Variants of a minibinder against a Methanosphaera DUF2283 domain-containing protein

Target, a DUF2283 domain-containing protein from unclassified Methanosphaera: METITIKEDNLNDFIIDNFTENSLVEISFNRVFIPGILLNINDDDELILTLRLQGQLLHQTVDINIDEIKSEVVEIRYSDVDEQINLVVI

Starting minibinder, 93 residues: SEAERLIAQILGPFTDEQQEFIWALYLLLKRSGDQAFIDEYLQILRDFLGEDGEDPAVRKAFLERLVSLYKRFSEKNGIEIDDRAFEALLNQQ

Modelled complex:
Amino acid sequence: METITIKEDNLNDFIIDNFTENSLVEISFNRVFIPGILLNINDDDELILTLRLQGQLLHQTVDINIDEIKSEVVEIRYSDVDEQINLVVI
Amino acid sequence: SEAERLIAQILGPFTDEQQEFIWALYLLLKRSGDQAFIDEYLQILRDFLGEDGEDPAVRKAFLERLVSLYKRFSEKNGIEIDDRAFEALLNQQ
């Protein structure tokens, strides 16, 4: 696992450049991670990630608008077949 | 957004599993586009912010409202629910 510290302003470009479909993404508010399989990345306007939730209670598909939440996101964990990354957002 | 900021304000007193449910439920409702459920969710948050979140009874009542909302949403959308999992969620401290 590699930990990368990134400024909020650079978060979108990092995701667009480095995240791939079918990866595992975990987005943190406070101390809890919301895990999901990344189904789609849409950057036409705002950056929207479509996840199939992998939590204990809810397993449905959701959309996460990164531009709406990034001031509240403290950490994103990313895993695919090649790499494992922990983004710490400042 | 205002909704995400409201959610972030209330999460701290809840357990990790409770926080996951609160946040994931919002995302599910937002994707559905069912404004009536979204409005109810937001009103439940606003009501909670007007109460003493340090009181365990207040937190439990809040979670009961959200579970009730999710159950009604799930019935409308044909989603099966495990009632026992939600009982455990409501009783966490």

The site on the target comprised hydrophobic strand residues (Phe29, Val32, Ile34, Val62, Ile64), a loop bearing Leu57, Leu58 and Gln60, and the acidic Asp63, Glu68 and Glu72. The binder met it mainly with helix 2, supported by helices 1, 4 and 5. All structures, and all gains, losses and neutral effects, were computational estimates rather than measurements. Each variant was made from and compared with the baseline, the best design up to that point.

1. The change p.Glu20Gln removed the charge from a helix 2 residue that lay against target Gly55 and hydrogen-bonded to the Gln56 backbone. The binder was predicted to hold the target about as tightly as the baseline did. Gln20 bonded to the backbone of target Phe33 instead, so one polar contact may have substituted for another.

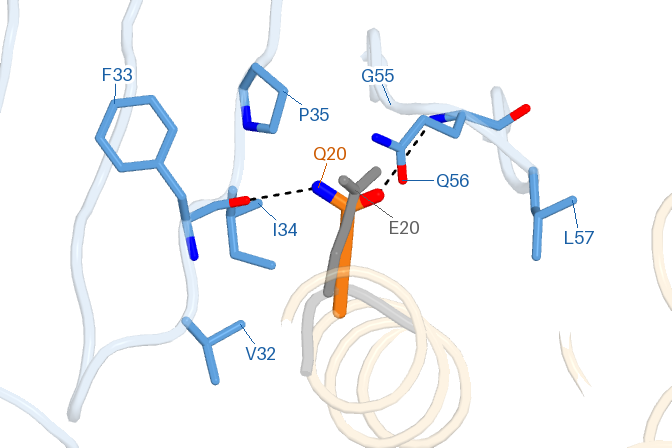
The p.Glu20Gln change, with the old side chain gray, the new one orange and target residues, including Phe33, Gly55 and Gln56, blue. Only one of the repeated predictions is pictured each time, with dashes for its possible hydrogen bonds; some don't hold up in repeat predictions, and the text doesn't count them.

2. In helix 4, p.Tyr70His replaced a ring that touched target Leu58 and hydrogen-bonded to Gln60. Benchmarked against the baseline, the variant ranked about equally for predicted binding. His70 kept the leucine contact without the hydrogen bond, suggesting that this bond contributed little.

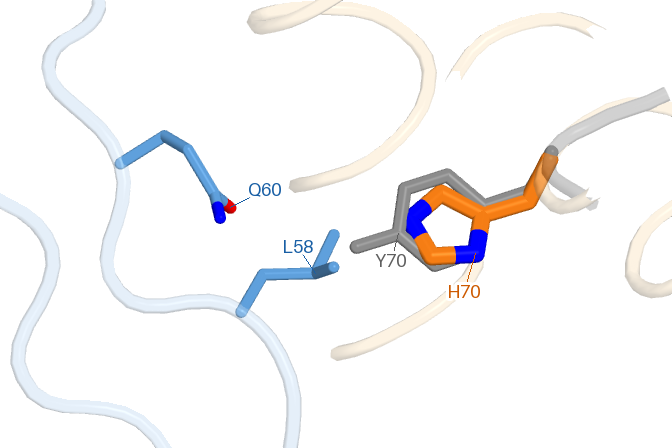
The p.Tyr70His change beside target Leu58 and Gln60.

3. The change p.Glu17Ser shortened a helix 2 residue that only grazed target Gln56 and Leu57. It was predicted to leave the binder essentially as good as the baseline. Ser17 made no lasting target contact, and there had probably been little to lose.

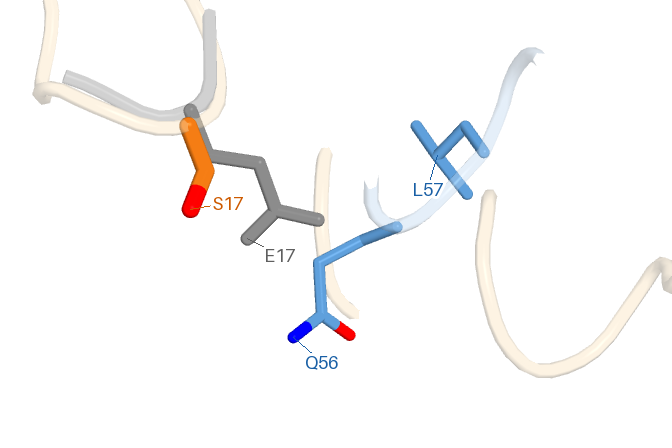
The p.Glu17Ser change with target Gln56 and Leu57.

4. In helix 5, p.Ala85Glu lengthened a residue in marginal contact with target Leu57. The complex was expected to remain about as strong. Glu85 rested against that leucine, but a charged side chain is a poor hydrophobic partner, which may explain the lack of benefit.

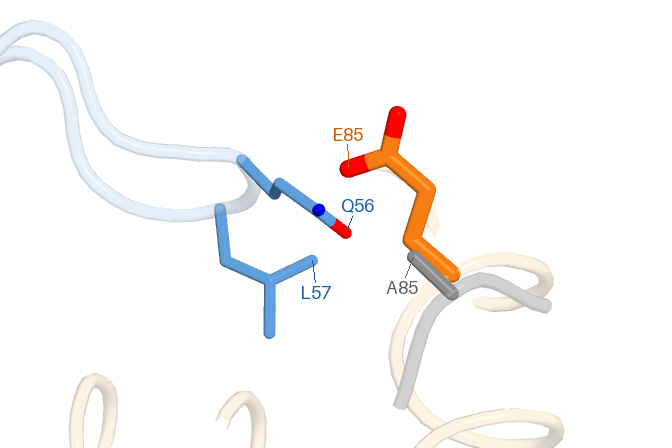
The p.Ala85Glu change near target Gln56 and Leu57.

5. Two helix 2 changes, p.Glu17Lys and p.Leu28Phe, replaced the glutamate skimming target Gln56 and Leu57 and a leucine lying against target Gln60. The variant showed poorer computed binding. Lys17 hydrogen-bonded to target Gln56 and Phe28 kept the Gln60 contact, while binder Asp16 and Arg31 lost packing against target Val32 and Asp63, respectively. The bulkier ring may have shifted the helix, but the charge reversal could also have been responsible.

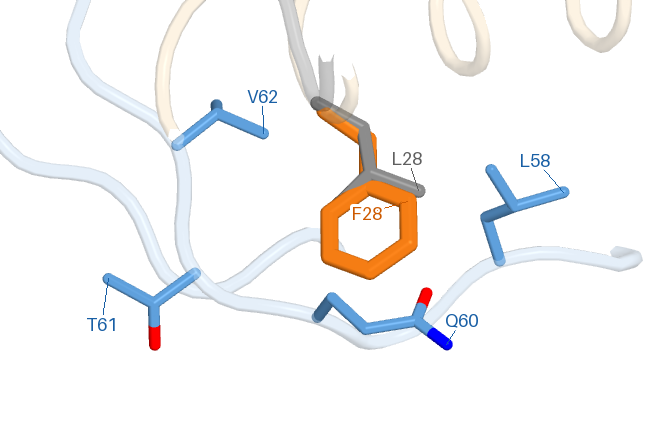
The p.Leu28Phe change among target Leu58, Gln60, Thr61 and Val62.

6. This variant combined p.Leu11Lys in helix 1, where the leucine brushed target Phe29 and Asn30, with p.Phe86Tyr in helix 5, where the ring met target Leu57. The model suggested little effect on recognition of the target. Lys11 had no stable partner, and Tyr86 added a hydrogen bond to the backbone of target Leu57. Binder Phe21 lost contact with that leucine, possibly offsetting the new bond.

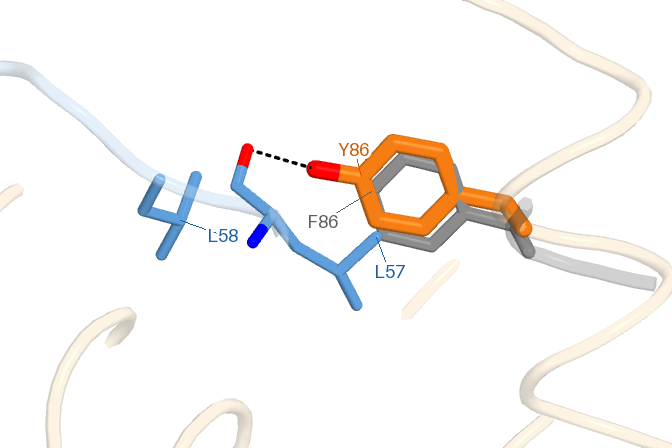
The p.Phe86Tyr change beside target Leu57 and Leu58.

7. The changes p.Ser1Arg and p.Ala8Val altered the N-terminal residue, which shared a backbone hydrogen bond with target Glu68, and a helix 1 alanine touching target Glu72. The modelled binder held on about as tightly as the baseline. Arg1 lost the bond, whereas Val8 reached target Phe29 as well as Glu72, so the effects may have cancelled.

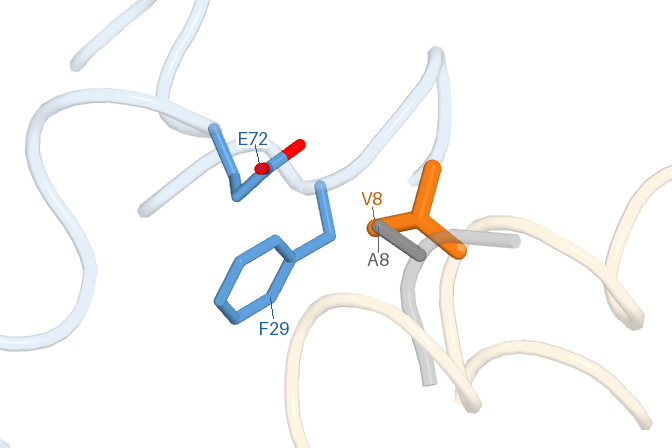
The p.Ala8Val change with target Phe29 and Glu72.

8. The change p.Leu11Tyr put a ring at the helix 1 position that skirted target Phe29 and Asn30. The variant ranked roughly level with the baseline for computed binding. Like lysine before it, Tyr11 found no persistent contact, consistent with a peripheral position.

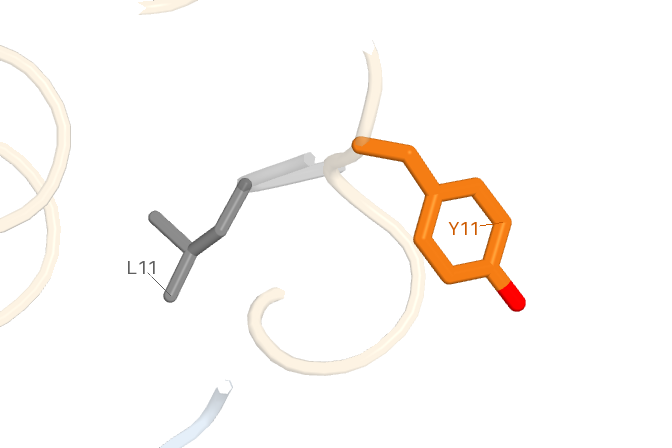
The p.Leu11Tyr change, with the old binder overlaid on the new pose and no target residue near enough to draw.

9. In helix 2, p.Glu17Tyr and p.Leu27Met replaced the glutamate bordering target Gln56 and Leu57 and a leucine seated on target Val62 and Ile64. The pair was predicted to make a poorer binder than the baseline. Tyr17 engaged both loop residues, and Met27 added target Phe29 to the leucine's contacts. These gains did not explain the decline, and neither change could be singled out.

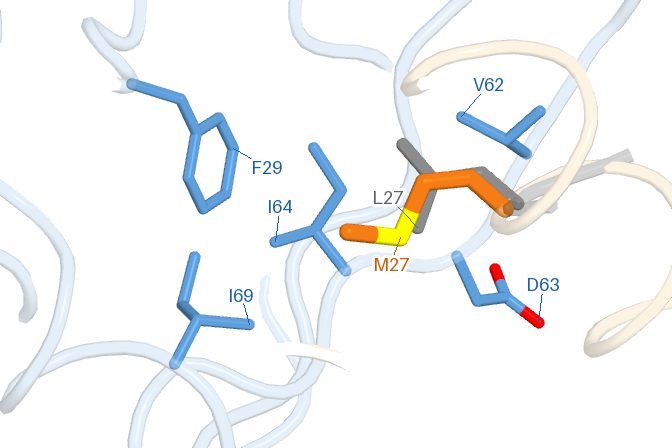
The p.Leu27Met change near target Phe29, Val62 and Ile64.

10. The change p.Arg31Ser removed a helix 2 arginine that lay along target Thr61, Val62 and Asp63 and formed a salt bridge with the last. It was expected to strengthen the complex, and the variant became the baseline. Ser31 touched target Val62 and hydrogen-bonded to the Asp63 backbone. Binder Leu28 gained contacts with target Leu58 and Val62, binder Leu27 exchanged target Val62 and Ile64 for Phe29, and binder Glu4 no longer sat near the like charge of target Glu68. The small side chain probably let the helix settle more favorably against the strands.

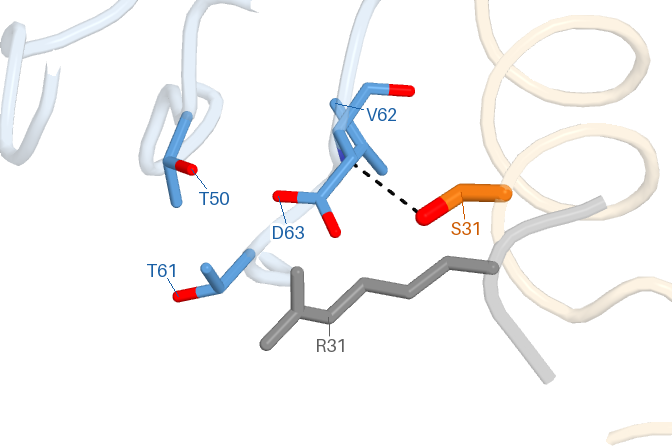
The p.Arg31Ser change alongside target Thr61, Val62 and Asp63.

11. In helix 1, p.Glu4Tyr replaced a glutamate that now rested against target Glu72. The variant showed better predicted binding and was carried forward. Tyr4 kept that contact and reached target Phe29, while binder Trp23 gained a hydrogen bond to the Phe29 backbone and binder Ala8 met target Asn30. Aromatic packing and the removal of a negative charge beside an acidic helix may both have helped.

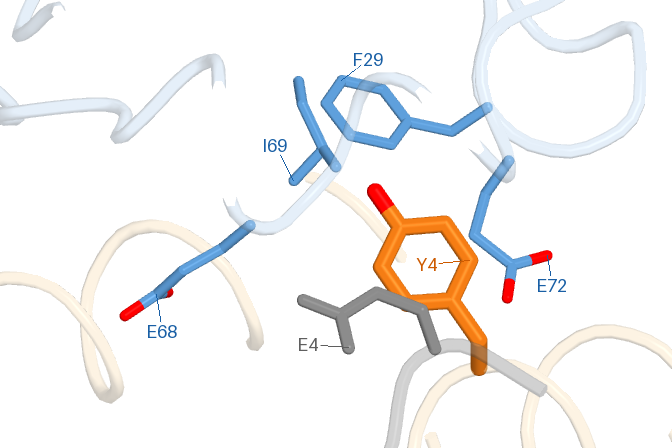
The p.Glu4Tyr change with target Phe29, Glu68, Ile69 and Glu72.

12. Made alone, p.Leu27Met replaced a leucine that by now contacted target Phe29 and Ile34. The model suggested that it hindered recognition. Met27 also reached target Ile64, but binder Trp23 lost its hydrogen bond and its contact with target Val32. The longer, more flexible side chain may have disturbed the neighboring fit.

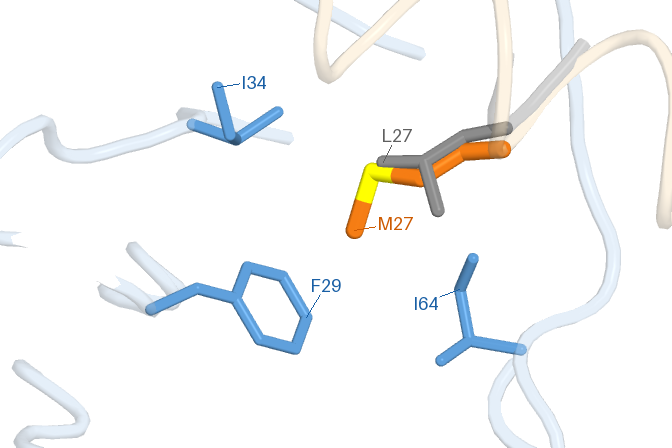
The p.Leu27Met change among target Phe29, Ile34 and Ile64.

13. The change p.Phe21Tyr added a hydroxyl to a helix 2 ring lying on target Leu57 and Leu58. The binder was computed to hold the target about as tightly as the baseline did. Tyr21 retained both contacts, suggesting that the ring did the work and the hydroxyl was merely tolerated.

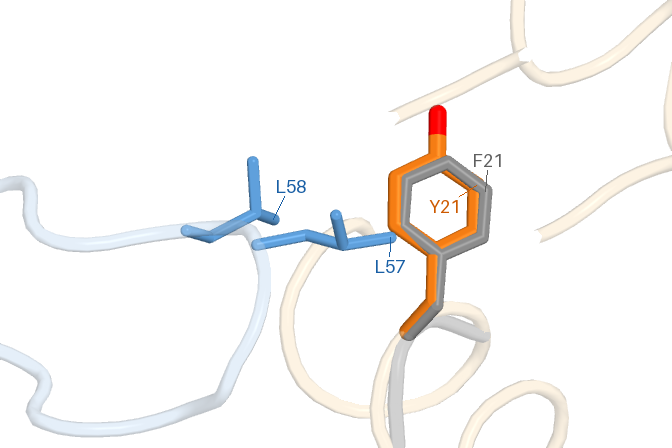
The p.Phe21Tyr change beside target Leu57 and Leu58.

14. The changes p.Trp23Ile and p.Ala24Gln altered the middle of helix 2. The tryptophan had contacted target Phe29, Val32 and Ile34 and bonded to the Phe29 backbone, and the alanine had touched target Leu58. The variant ranked about equally with the baseline for predicted binding. Ile23 kept the hydrophobic partners without the bond, and Gln24 extended to target Ile34 and Leu53. Either both changes were tolerated or their effects balanced.

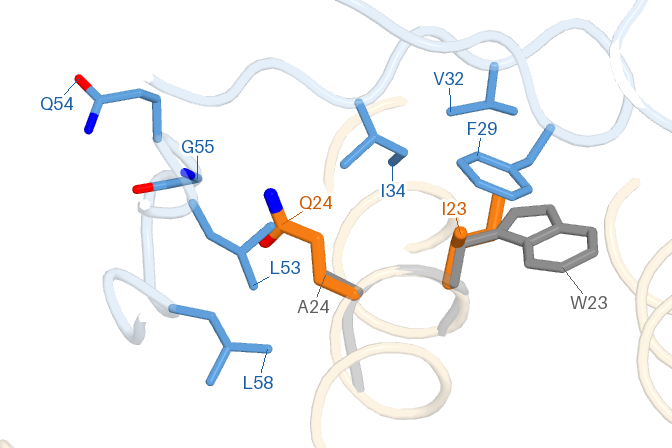
The p.Trp23Ile and p.Ala24Gln changes near target Phe29, Val32, Ile34, Leu53 and Leu58.

15. Together, p.Ala24Tyr and p.Leu27Trp placed aromatic rings where alanine had met target Leu58 and leucine had met target Phe29 and Ile34. The result was predicted to be a far poorer binder than the baseline. Both rings spread across the target, each reaching its Ile34 and Leu53, and Tyr24 bonded to the backbone of target Pro35. Binder Trp23, however, lost its hydrogen bond and its contact with target Val32. The added bulk probably kept helix 2 from seating well.

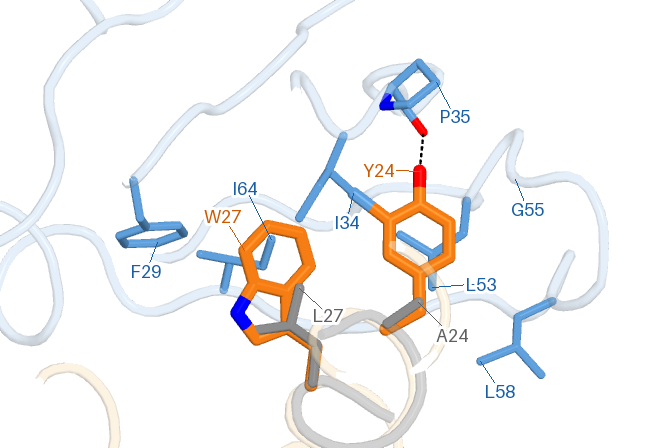
The p.Ala24Tyr and p.Leu27Trp changes among target Phe29, Ile34, Pro35, Leu53 and Leu58.

16. In helix 4, p.Ser68Asp introduced a charge at a position with no sustained target contact. It was expected to leave the strength of the complex about the same. Asp68 also made no such contact, the likely reason for its neutrality.

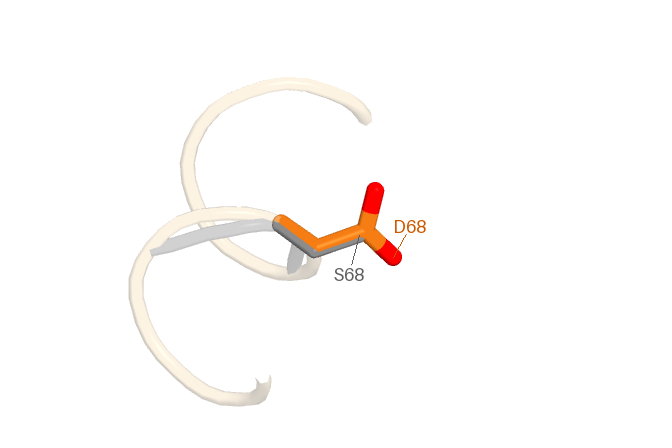
The p.Ser68Asp change, with no target residue close enough to show.

17. In helix 2, p.Asp16Tyr was paired with p.Trp23Ile. The aspartate had no stable contact in this baseline, while the tryptophan lay on target Phe29, Val32 and Ile34 and bonded to the Phe29 backbone. The variant showed better modelled binding and became the baseline. Tyr16 lay against target Val32 and hydrogen-bonded to the Phe33 backbone, and Ile23 preserved the hydrophobic contacts but not the bond. The new attachment to the strand was a plausible cause, although neither change was tested alone.

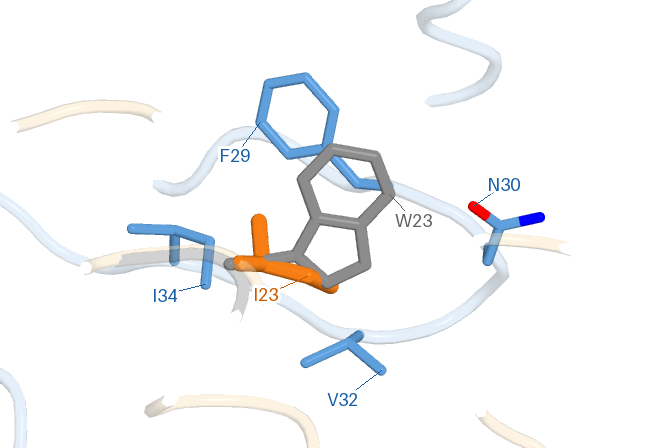
The p.Trp23Ile change with target Phe29, Asn30, Val32 and Ile34.

18. The change p.Ala24Val enlarged the helix 2 alanine facing target Leu58. The model suggested impaired recognition. Val24 added target Ile34 and Leu53, but binder Leu27 moved from target Ile34 toward Val62 and Ile64, and binder Phe86 lost target Leu57. Because the larger glutamine had been tolerated in variant 14, the likelier problem was branching close to the backbone, which suits helices poorly and can crowd a tight interface.

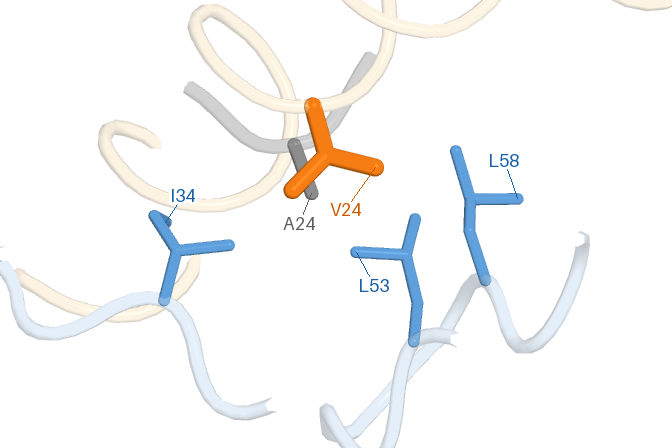
The p.Ala24Val change beside target Ile34, Leu53 and Leu58.

19. The change p.Ser31Lys put a long, positive side chain where serine had touched target Val62 and bonded to the Asp63 backbone. The binder was predicted to hold the target more loosely than the baseline did. Lys31 traded the backbone bond for a salt bridge with target Asp63, and binder Leu27 lost target Phe29 and Ile34. As with the original arginine, the ion pair apparently did not compensate for poorer packing nearby.

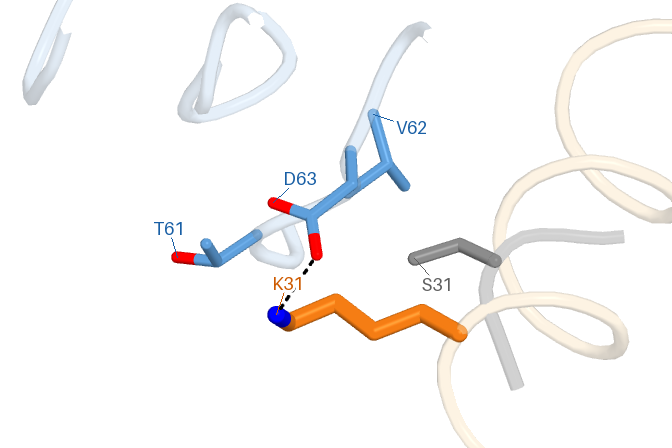
The p.Ser31Lys change alongside target Thr61, Val62 and Asp63.

The best design overall was variant 17, which carried p.Glu4Tyr, p.Asp16Tyr, p.Trp23Ile and p.Arg31Ser and ranked far above the starting design for predicted binding. Its interface was modelled with confidence.

Final sequence: SEAYRLIAQILGPFTYEQQEFIIALYLLLKSSGDQAFIDEYLQILRDFLGEDGEDPAVRKAFLERLVSLYKRFSEKNGIEIDDRAFEALLNQQ

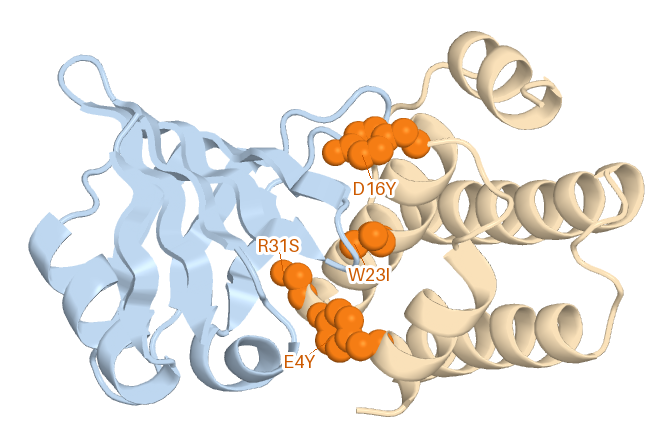
The final complex, with the target pale blue, the binder pale orange and side chains differing from the start as orange spheres.

The predictions favored a binder that laid modestly sized hydrophobic side chains from helix 2 across this target. Binder Ile23 and Leu27 covered target Phe29 and Ile34, Ala24 met target Leu58, and Leu28 met target Gln60 and Val62. Position 31 did best with a small polar residue, serine, that could bond to the backbone of target Asp63. Aromatic residues suited the margins: tyrosine at position 4 against target Phe29 and Glu72, tyrosine at 16 (tested only with Ile23) against target Val32 and Phe33, and phenylalanine or tyrosine at 21. Binder Tyr70, Phe86 and Leu89 helped cover target Leu57 and Leu58, and binder Lys30, never varied, formed a salt bridge with target Glu68.

The predictions disfavored arginine or lysine at binder position 31 despite their salt bridges, methionine at 27, valine at 24 and, most strongly, large rings at 24 and 27 together. The single changes at 11, 17, 20, 68, 70 and 85 made little difference. Additional contacts in the middle of the interface did not improve predicted binding when they came at the expense of neighboring ones.